Our target is FlgB from Photobacterium, a rod protein of the flagellar basal body, and our binder is a nanobody of 116 residues.

Here is the target sequence, possibly just one domain of the protein: MLDSTLGFFSSALAIREQQLSLVSANIANRDTPNYKARDLEFNDVLTKLLKSDENNKNTIMGDIKFRGEITPKLDGNTVNDALETSKFSEYTTDYQMALEMLTTTRDSRLAAIRGK

And here is the starting design: QVQLVESGGGLVQPRGSLRLSCAASGFTFEKAIFSWYRQAPGKEREMVSTILPDSGTTNYSDSVKGRFTISRDNAKNTVYLHMNSLKPEDTAVYYCNAFWRGLQPWGQGTQVTVSS

Modelled complex:
């Protein structure tokens, strides 16, 4: 039985994990012609996940956005190494925050169930 | 250095309204997760509401959904909890909490009393 607070932070964690995967893919493709750097809009995806049933979650997590306002390189690639590295650090911190909130909430629920 | 200061608590009649404020200093306000917790006499502290840093996606416990609204004002470094349709069961000390870069500061709390 999942409560809404555990669901909230587990959804946030899943989105941060996907963002890290996308940034890693962007960095790996910095020299790939015509590659377009990708991300997820965290709050839009989280809001949709919290309102959706289980059947819609893969569709919502697949709502990938290309980074806007980036001047493409001569080969059409839009990866900016400095930006992607900065995003990787930012999303790592965000992931750790979500994980700690999830863990703290889970431990509090476990303590209440055990009667201590 | 890092501080959260709650205010706005008081005595209110049932079905009344109250707005709590949490003034934050000493960290990057716009990048932190903020939560309101409450603790009634003889009960464990429970999470009431959470607001995330980006566009401010929110979550509420089932007991307050539809009655309470959390919001943030990044210009004033302040988080609010707008409490409507108050019930005697909402009587508690309300605490503001933040998560930022491994730090988890708490305020000292503000008392809310809903008379019967």
């Amino acid at each position: 039985m999942l409560d809404s607070t555990l669901g909230f932070f587990s959804s946030a964690l899943a989105i941060r994990e996907q963002q890290l995967s996308l940034v890693s893919a962007n960095i790996a493709n910095r020299d790939t012609p015509n590659y377009k750097a990708r991300d997820l809009e965290f709050n839009d995806v989280l809001t949709k996940l919290l309102k959706s049933d289980e059947n819609n979650k893969n569709t919502i997590m697949g709502d990938i956005k290309f980074r806007g306002e980036i001047t493409p390189k001569l080969d059409g690639n839009t990866v900016n190494d400095a930006l992607e590295t900065s995003k990787f650090s930012e999303y790592t911190t965000d992931y750790q925050m979500a994980l700690e909130m999830l863990t703290t909430t889970r431990d509090s629920r476990l303590a209440a169930i055990r009667g201590k | 250095q890092v501080q959260l200061v709650e205010s706005g608590g008081g005595l209110v009649q049932p079905r009344g309204s109250l707005r709590l404020s949490c003034a934050a200093s000493g960290f990057t306000f716009e990048k932190a997760i903020f939560s309101w917790y409450r603790q009634a006499p003889g009960k464990e502290r429970e999470m009431v509401s959470t607001i995330l840093p980006d566009s401010g996606t929110t979550n509420y416990s089932d007991s307050v959904k539809g009655r309470f609204t959390i919001s943030r004002d990044n210009a004033k470094n302040t988080v609010y909890l707008h409490m409507n349709s108050l019930k005697p069961e909402d009587t508690a000390v309300y605490y503001c909490n933040a998560f930022w870069r491994g730090l988890q500061p708490w305020g000292q709390g503000t008392q809310v009393t809903v008379s019967s």

How does this nanobody sit on FlgB? We can't say, because it has no dependable placement, and so no contacts to build on. Keep in mind that every structure and outcome here is computed, and none is measured in an experiment.

Each step changes the running best and is compared with it. Residues are numbered sequentially along each chain, with no antibody numbering scheme, and the changes are always in the nanobody.

## Step 1: T57R

We begin in CDR2 with T57R, and the result is predicted to bind more weakly. A small polar side chain becomes long and positively charged. Neither version has a reliable position on the target, so no contact explains the loss.

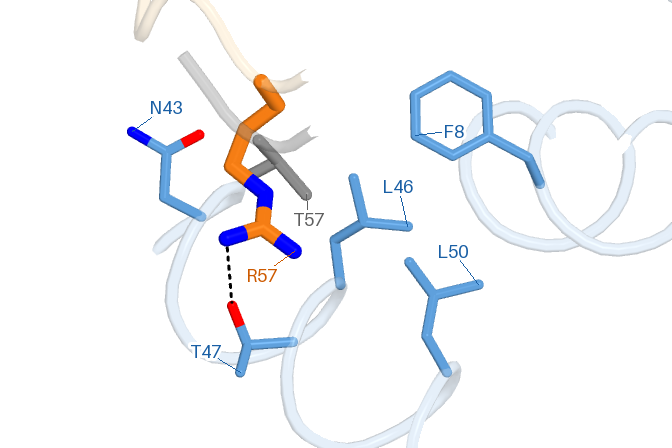
T57R near target F8, N43 and L46, with the old side chain gray, the new one orange and target residues blue. Only one of the repeated predictions is pictured each time, with dashes for its possible hydrogen bonds; the text follows the consensus of the predictions, so the two can differ.

## Step 2: L52V and T57L

Two CDR2 changes, L52V and T57L, together give a predicted loss. One shortens a hydrophobic side chain, and the other replaces threonine with a larger, nonpolar one. The placement remains uncertain, and we can't tell which change is responsible.

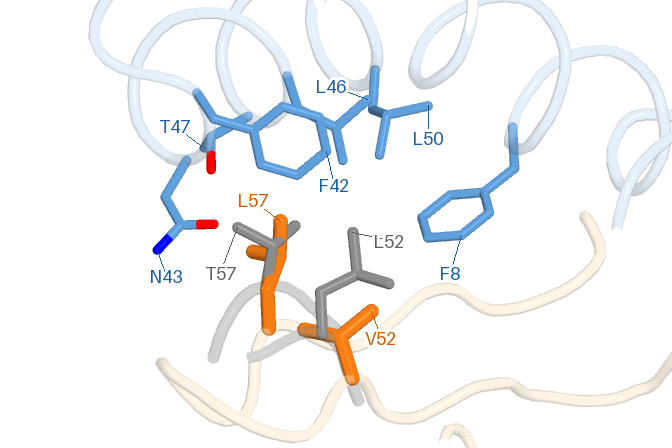
L52V and T57L, with target F8, F42, N43 and L46.

## Step 3: L52Y and N59G

Pairing L52Y with N59G, again in CDR2, is predicted to be damaging. Position 52 gains an aromatic ring while position 59 loses its side chain altogether. With no trustworthy interface before or after, the cause stays open.

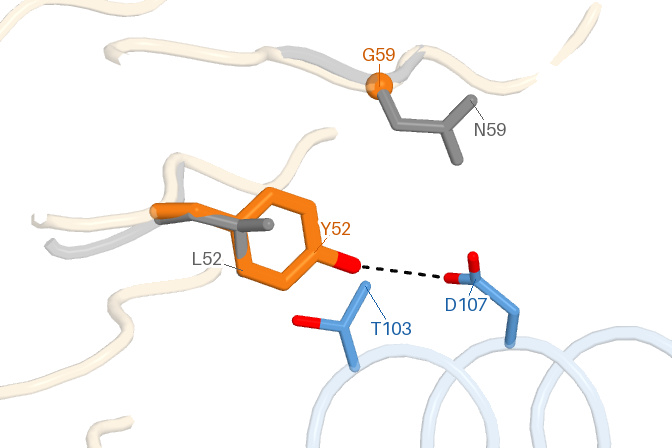
L52Y and N59G near target T103 and D107, with the old binder laid onto the new pose.

## Step 4: D54K

D54K reverses a charge in CDR2, and this design is expected to be a weaker binder. Lysine could pair with an acidic residue, but the nanobody has no settled position in which to look for one. We keep the aspartate.

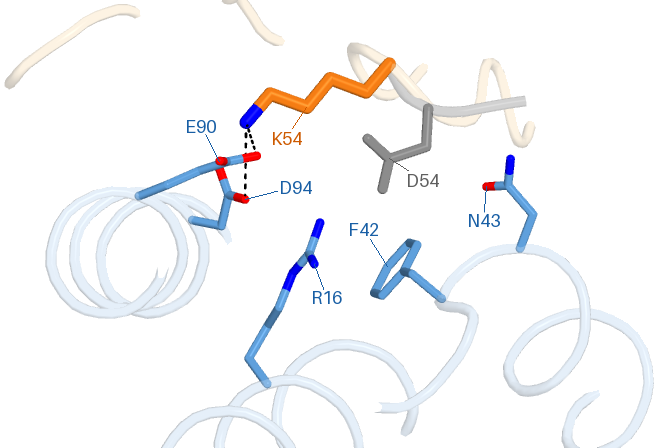
D54K, with target R16, E90 and D94.

## Step 5: T57F

T57F puts an aromatic ring into CDR2 and is predicted to be tolerated, with about the same outcome as the start. The extra hydrophobic surface brings no definite binding mode, and the change is not kept.

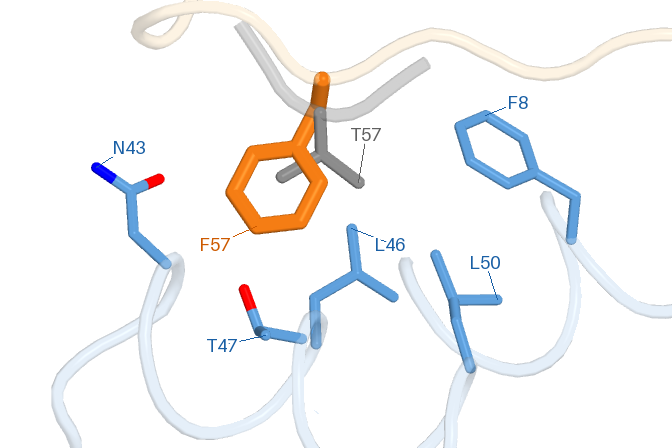
T57F, with target F8, N43 and L46.

## Step 6: S35Y

Over in CDR1 we try S35Y, and the predicted effect is negative. Tyrosine needs much more room than serine, but without a credible complex we can't point to any clash.

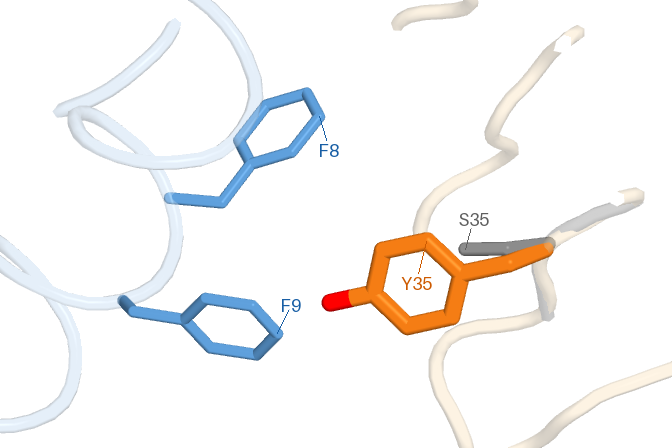
S35Y near target F8 and F9, with the old binder laid onto the new pose.

## Step 7: R101S

R101S, in CDR3, leaves predicted binding about where it was. Removing this long, charged side chain does nothing to resolve how the nanobody sits, and the arginine stays.

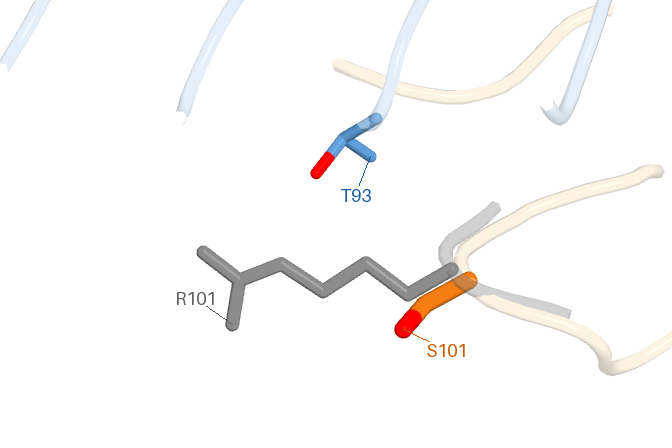
R101S, with target T93.

## Step 8: T50S and F99Y

T50S in CDR2 and F99Y in CDR3 are together predicted to be damaging. Both are modest changes, one removing a methyl group and the other adding a hydroxyl. There are still no dependable contacts to explain the result, and the starting design remains the running best.

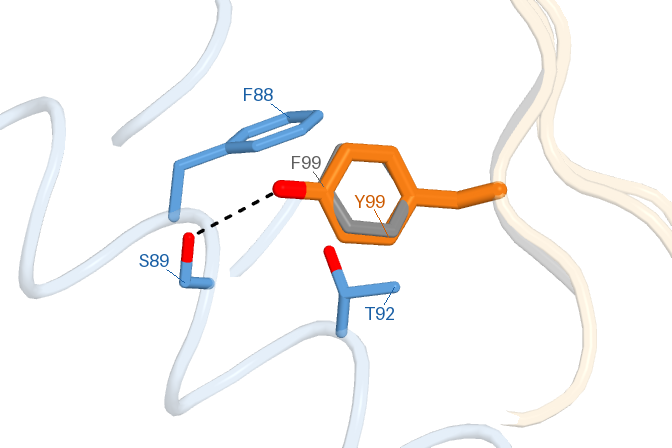
F99Y near target F88, S89 and T92, with the old binder laid onto the new pose.

## Step 9: F99H

With F99H alone, in CDR3, the nanobody is predicted to bind more tightly. And now we have an interface to read. Where the phenylalanine had no assignable partner, H99 forms a hydrogen bond with target E100 and rests against target M101, both in a helical region.

Why might histidine suit this spot? It offers a flat ring for the methionine and a ring nitrogen for the glutamate. Phenylalanine has no polar group, and tyrosine carries its own farther out, although we only saw tyrosine alongside another change. F99H enters the running best.

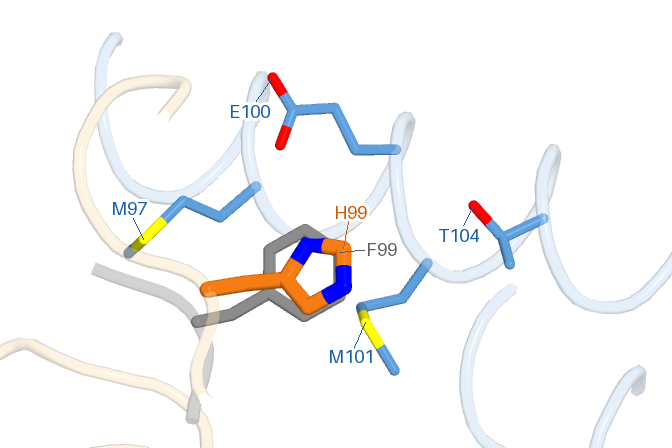
F99H, with target M97, E100, M101 and T104.

## Step 10: S55N and T57V

Back in CDR2, S55N with T57V brings a predicted gain. Position 55 only grazes target N43, before and after. The visible difference is at 57, where threonine lay against target F8 and L46 and made hydrogen bonds to target N43, one involving backbone. Valine gives up those bonds and fits against all three residues.

Valine has nearly the shape of threonine, with a methyl in place of the hydroxyl, which plausibly suits these largely nonpolar neighbours. Still, neither change is tested alone, so the credit belongs to the pair. Both are carried forward.

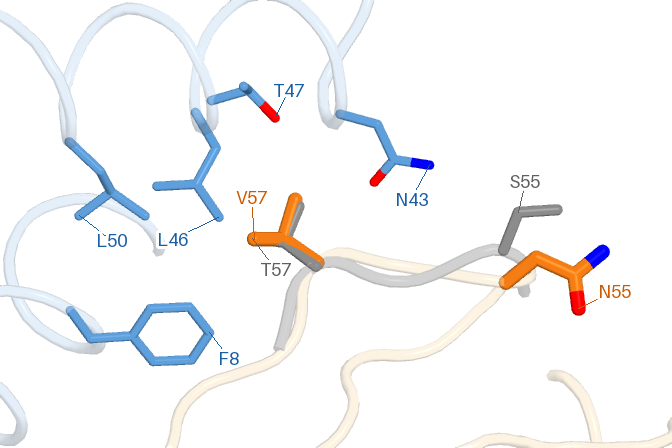
S55N and T57V, with target F8, N43 and L46.

## Step 11: I33F and N59I

I33F in CDR1 and N59I in CDR2 produce a large predicted loss. In the running best, I33 nestles against target M97 and M101, while N59 hydrogen-bonds to target T5 and leans on target F8. After the changes, the nanobody can no longer be placed reliably. The ring may crowd the methionines, or the missing hydrogen bond may matter, and this step can't separate the two.

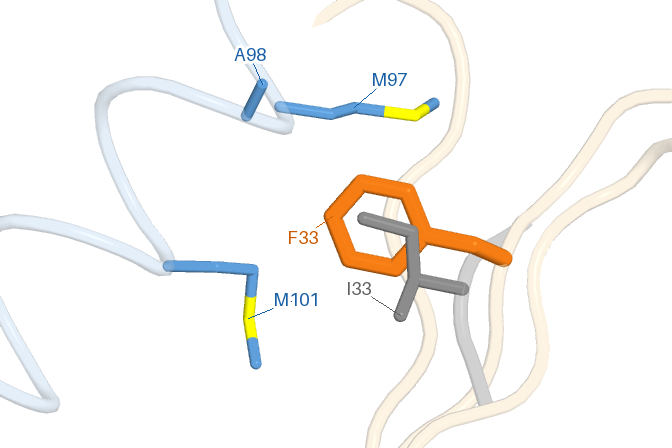
I33F, with target M97, A98 and M101.

## Step 12: T50R and V57P

With T50R and V57P, both in CDR2, we expect a much weaker binder. T50 was in contact with target F9, and V57 with target F8, N43 and L46, but the new design has no clear binding mode. Arginine brings bulk and charge next to a phenylalanine, and proline restricts the backbone and removes its amide hydrogen. Either could upset the fit.

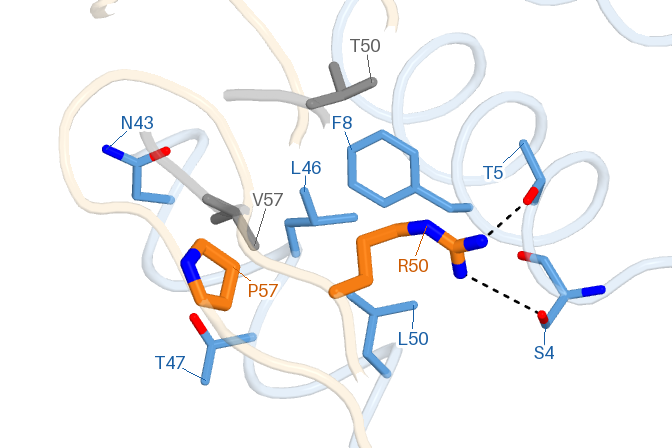
T50R and V57P, with target T5, F8, N43 and L46.

## Step 13: G56Y and Q104R

Next come G56Y in CDR2 and Q104R in CDR3, and their predicted effect is strongly negative. The nanobody's G56 only brushed target N43, and its Q104 only brushed target E100, yet the whole placement becomes uncertain. Such light contacts don't explain so large a loss. One possibility is that CDR2 needs glycine's flexibility or small size at that point.

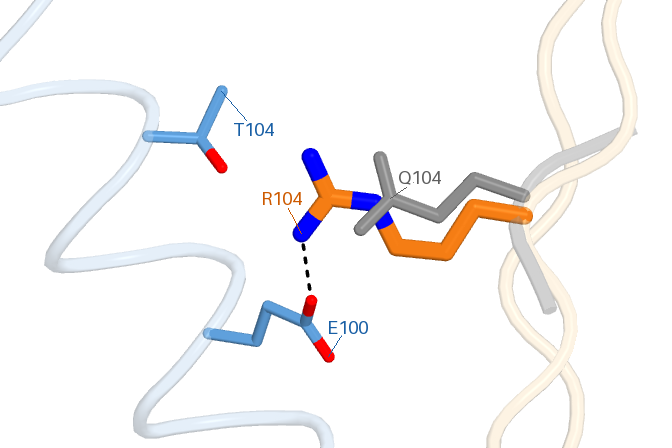
Q104R, with target E100 and T104.

## Step 14: K31D

K31D, a charge reversal in CDR1, is predicted to bind far more weakly. K31 formed a salt bridge with target E90, and with aspartate there the complex loses its defined arrangement. The likely problem is that we have replaced an attraction with a repulsion, in a region where the nanobody's D54 is already close to that same glutamate.

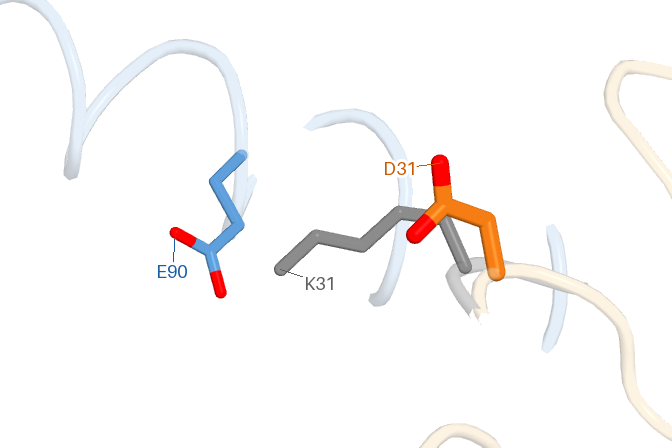
K31D, with target E90.

## Step 15: D54R

Now D54R, in CDR2, and this is predicted to be advantageous. The aspartate held its negative charge near target E90. Arginine lies along that glutamate and forms salt bridges with both it and target D94. Meanwhile the nanobody's K31 loses its bridge to E90, so that particular pair appears dispensable once R54 is present.

Remember that lysine at 54 was a predicted loss. Arginine's broad charged group may be better at spanning two acids, or the difference may lie in the background, since lysine was tried before the nanobody had a defined position. D54R joins the running best.

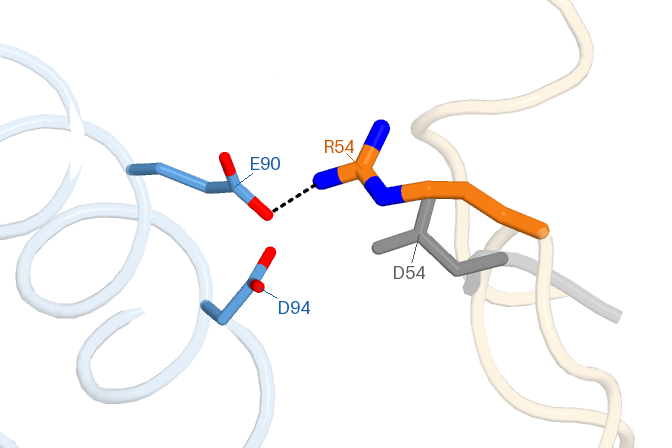
D54R, with target E90 and D94.

## Step 16: G102R

G102R, in CDR3, is predicted to be tolerated, with no real gain or loss. The glycine made glancing contact with target E100, and the arginine finds no lasting partner, although the nanobody's H99 picks up a contact with target M97. A positive charge near an acid evidently doesn't guarantee a salt bridge. We keep the glycine.

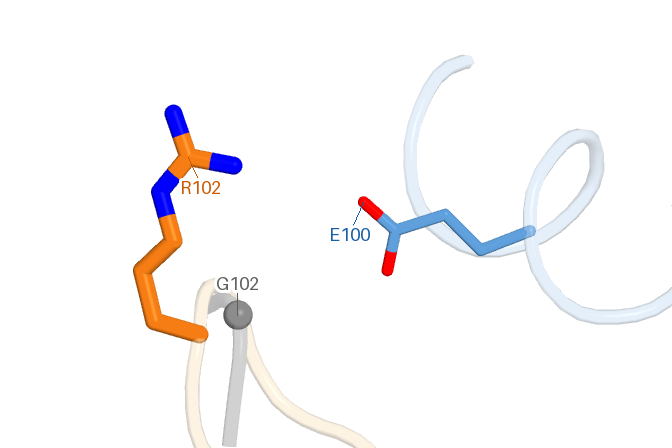
G102R, with target E100.

## Step 17: L52F

L52F, in CDR2, is predicted to be severely damaging. Leucine sat against target F8 and F42, and with phenylalanine the placement is no longer dependable. Both side chains are hydrophobic, so shape is the likelier issue, with a rigid ring fitting poorly against the target's two. The earlier designs with valine and tyrosine here were also predicted losses, though each carried a second change and had no defined interface.

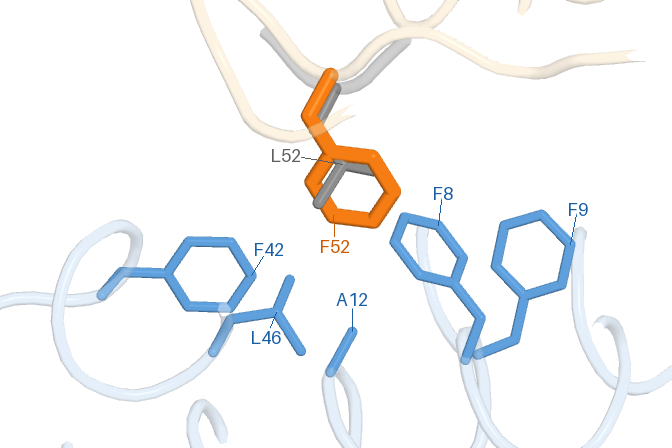
L52F, with target F8, F9, F42 and L46.

## Step 18: T58A and W100Y

T58A in CDR2 and W100Y in CDR3 give what is expected to be a stronger binder. Position 58 just skims target F8 either way. The nanobody's W100 hardly reached target M97, whereas Y100 settles against it, and its neighbour R101 gains a contact with target T93. The smaller ring may let CDR3 lie closer to the target, but the changes come together and we can't credit either alone. Both are kept.

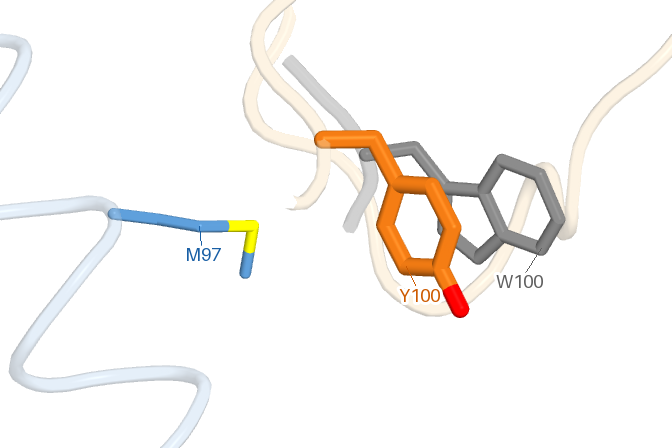
W100Y, with target M97.

## What this target asks of a binder

That design is our overall best, carrying D54R, S55N, T57V, T58A, F99H and W100Y. It is predicted to bind far more tightly than the start, with moderate confidence in the modelled interface.

Here is its sequence: QVQLVESGGGLVQPRGSLRLSCAASGFTFEKAIFSWYRQAPGKEREMVSTILPRNGVANYSDSVKGRFTISRDNAKNTVYLHMNSLKPEDTAVYYCNAHYRGLQPWGQGTQVTVSS

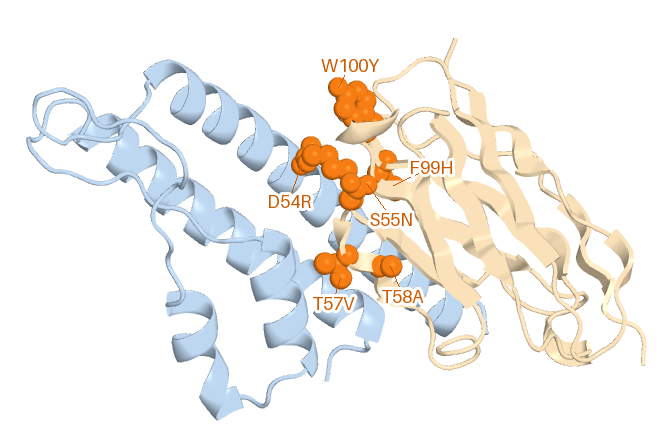
The whole final complex, with the target pale blue, the binder pale orange and the side chains that differ from the start as orange spheres.

So what do the predictions favor? First, compact side chains against the target's hydrophobic patch of F8, F9, F42 and L46. The nanobody covers it with T50, L52, V57 and N59. At its edges, N55 makes a backbone hydrogen bond with target N43, and framework M47 meets target T5.

Second, they favor a close fit around target M97 and M101. The nanobody's I33 touches both, Y100 lies on M97, and R101 reaches target T93 nearby. At position 99 they favor the small polar ring of histidine, which ends up against target E100 and M101, though its earlier hydrogen bond is not seen in the final model.

Third, they favor positive charge facing target E90 and D94, supplied by arginine at 54 despite the nearby like charge of target R16.

As for what to avoid, the clearest warnings are an acid at nanobody position 31 and phenylalanine at 52. The pairs I33F with N59I, T50R with V57P, and G56Y with Q104R also bring large predicted losses, though we can't divide the blame within them. On this helical surface, the predictions favor matching shape and charge over simply adding bulk.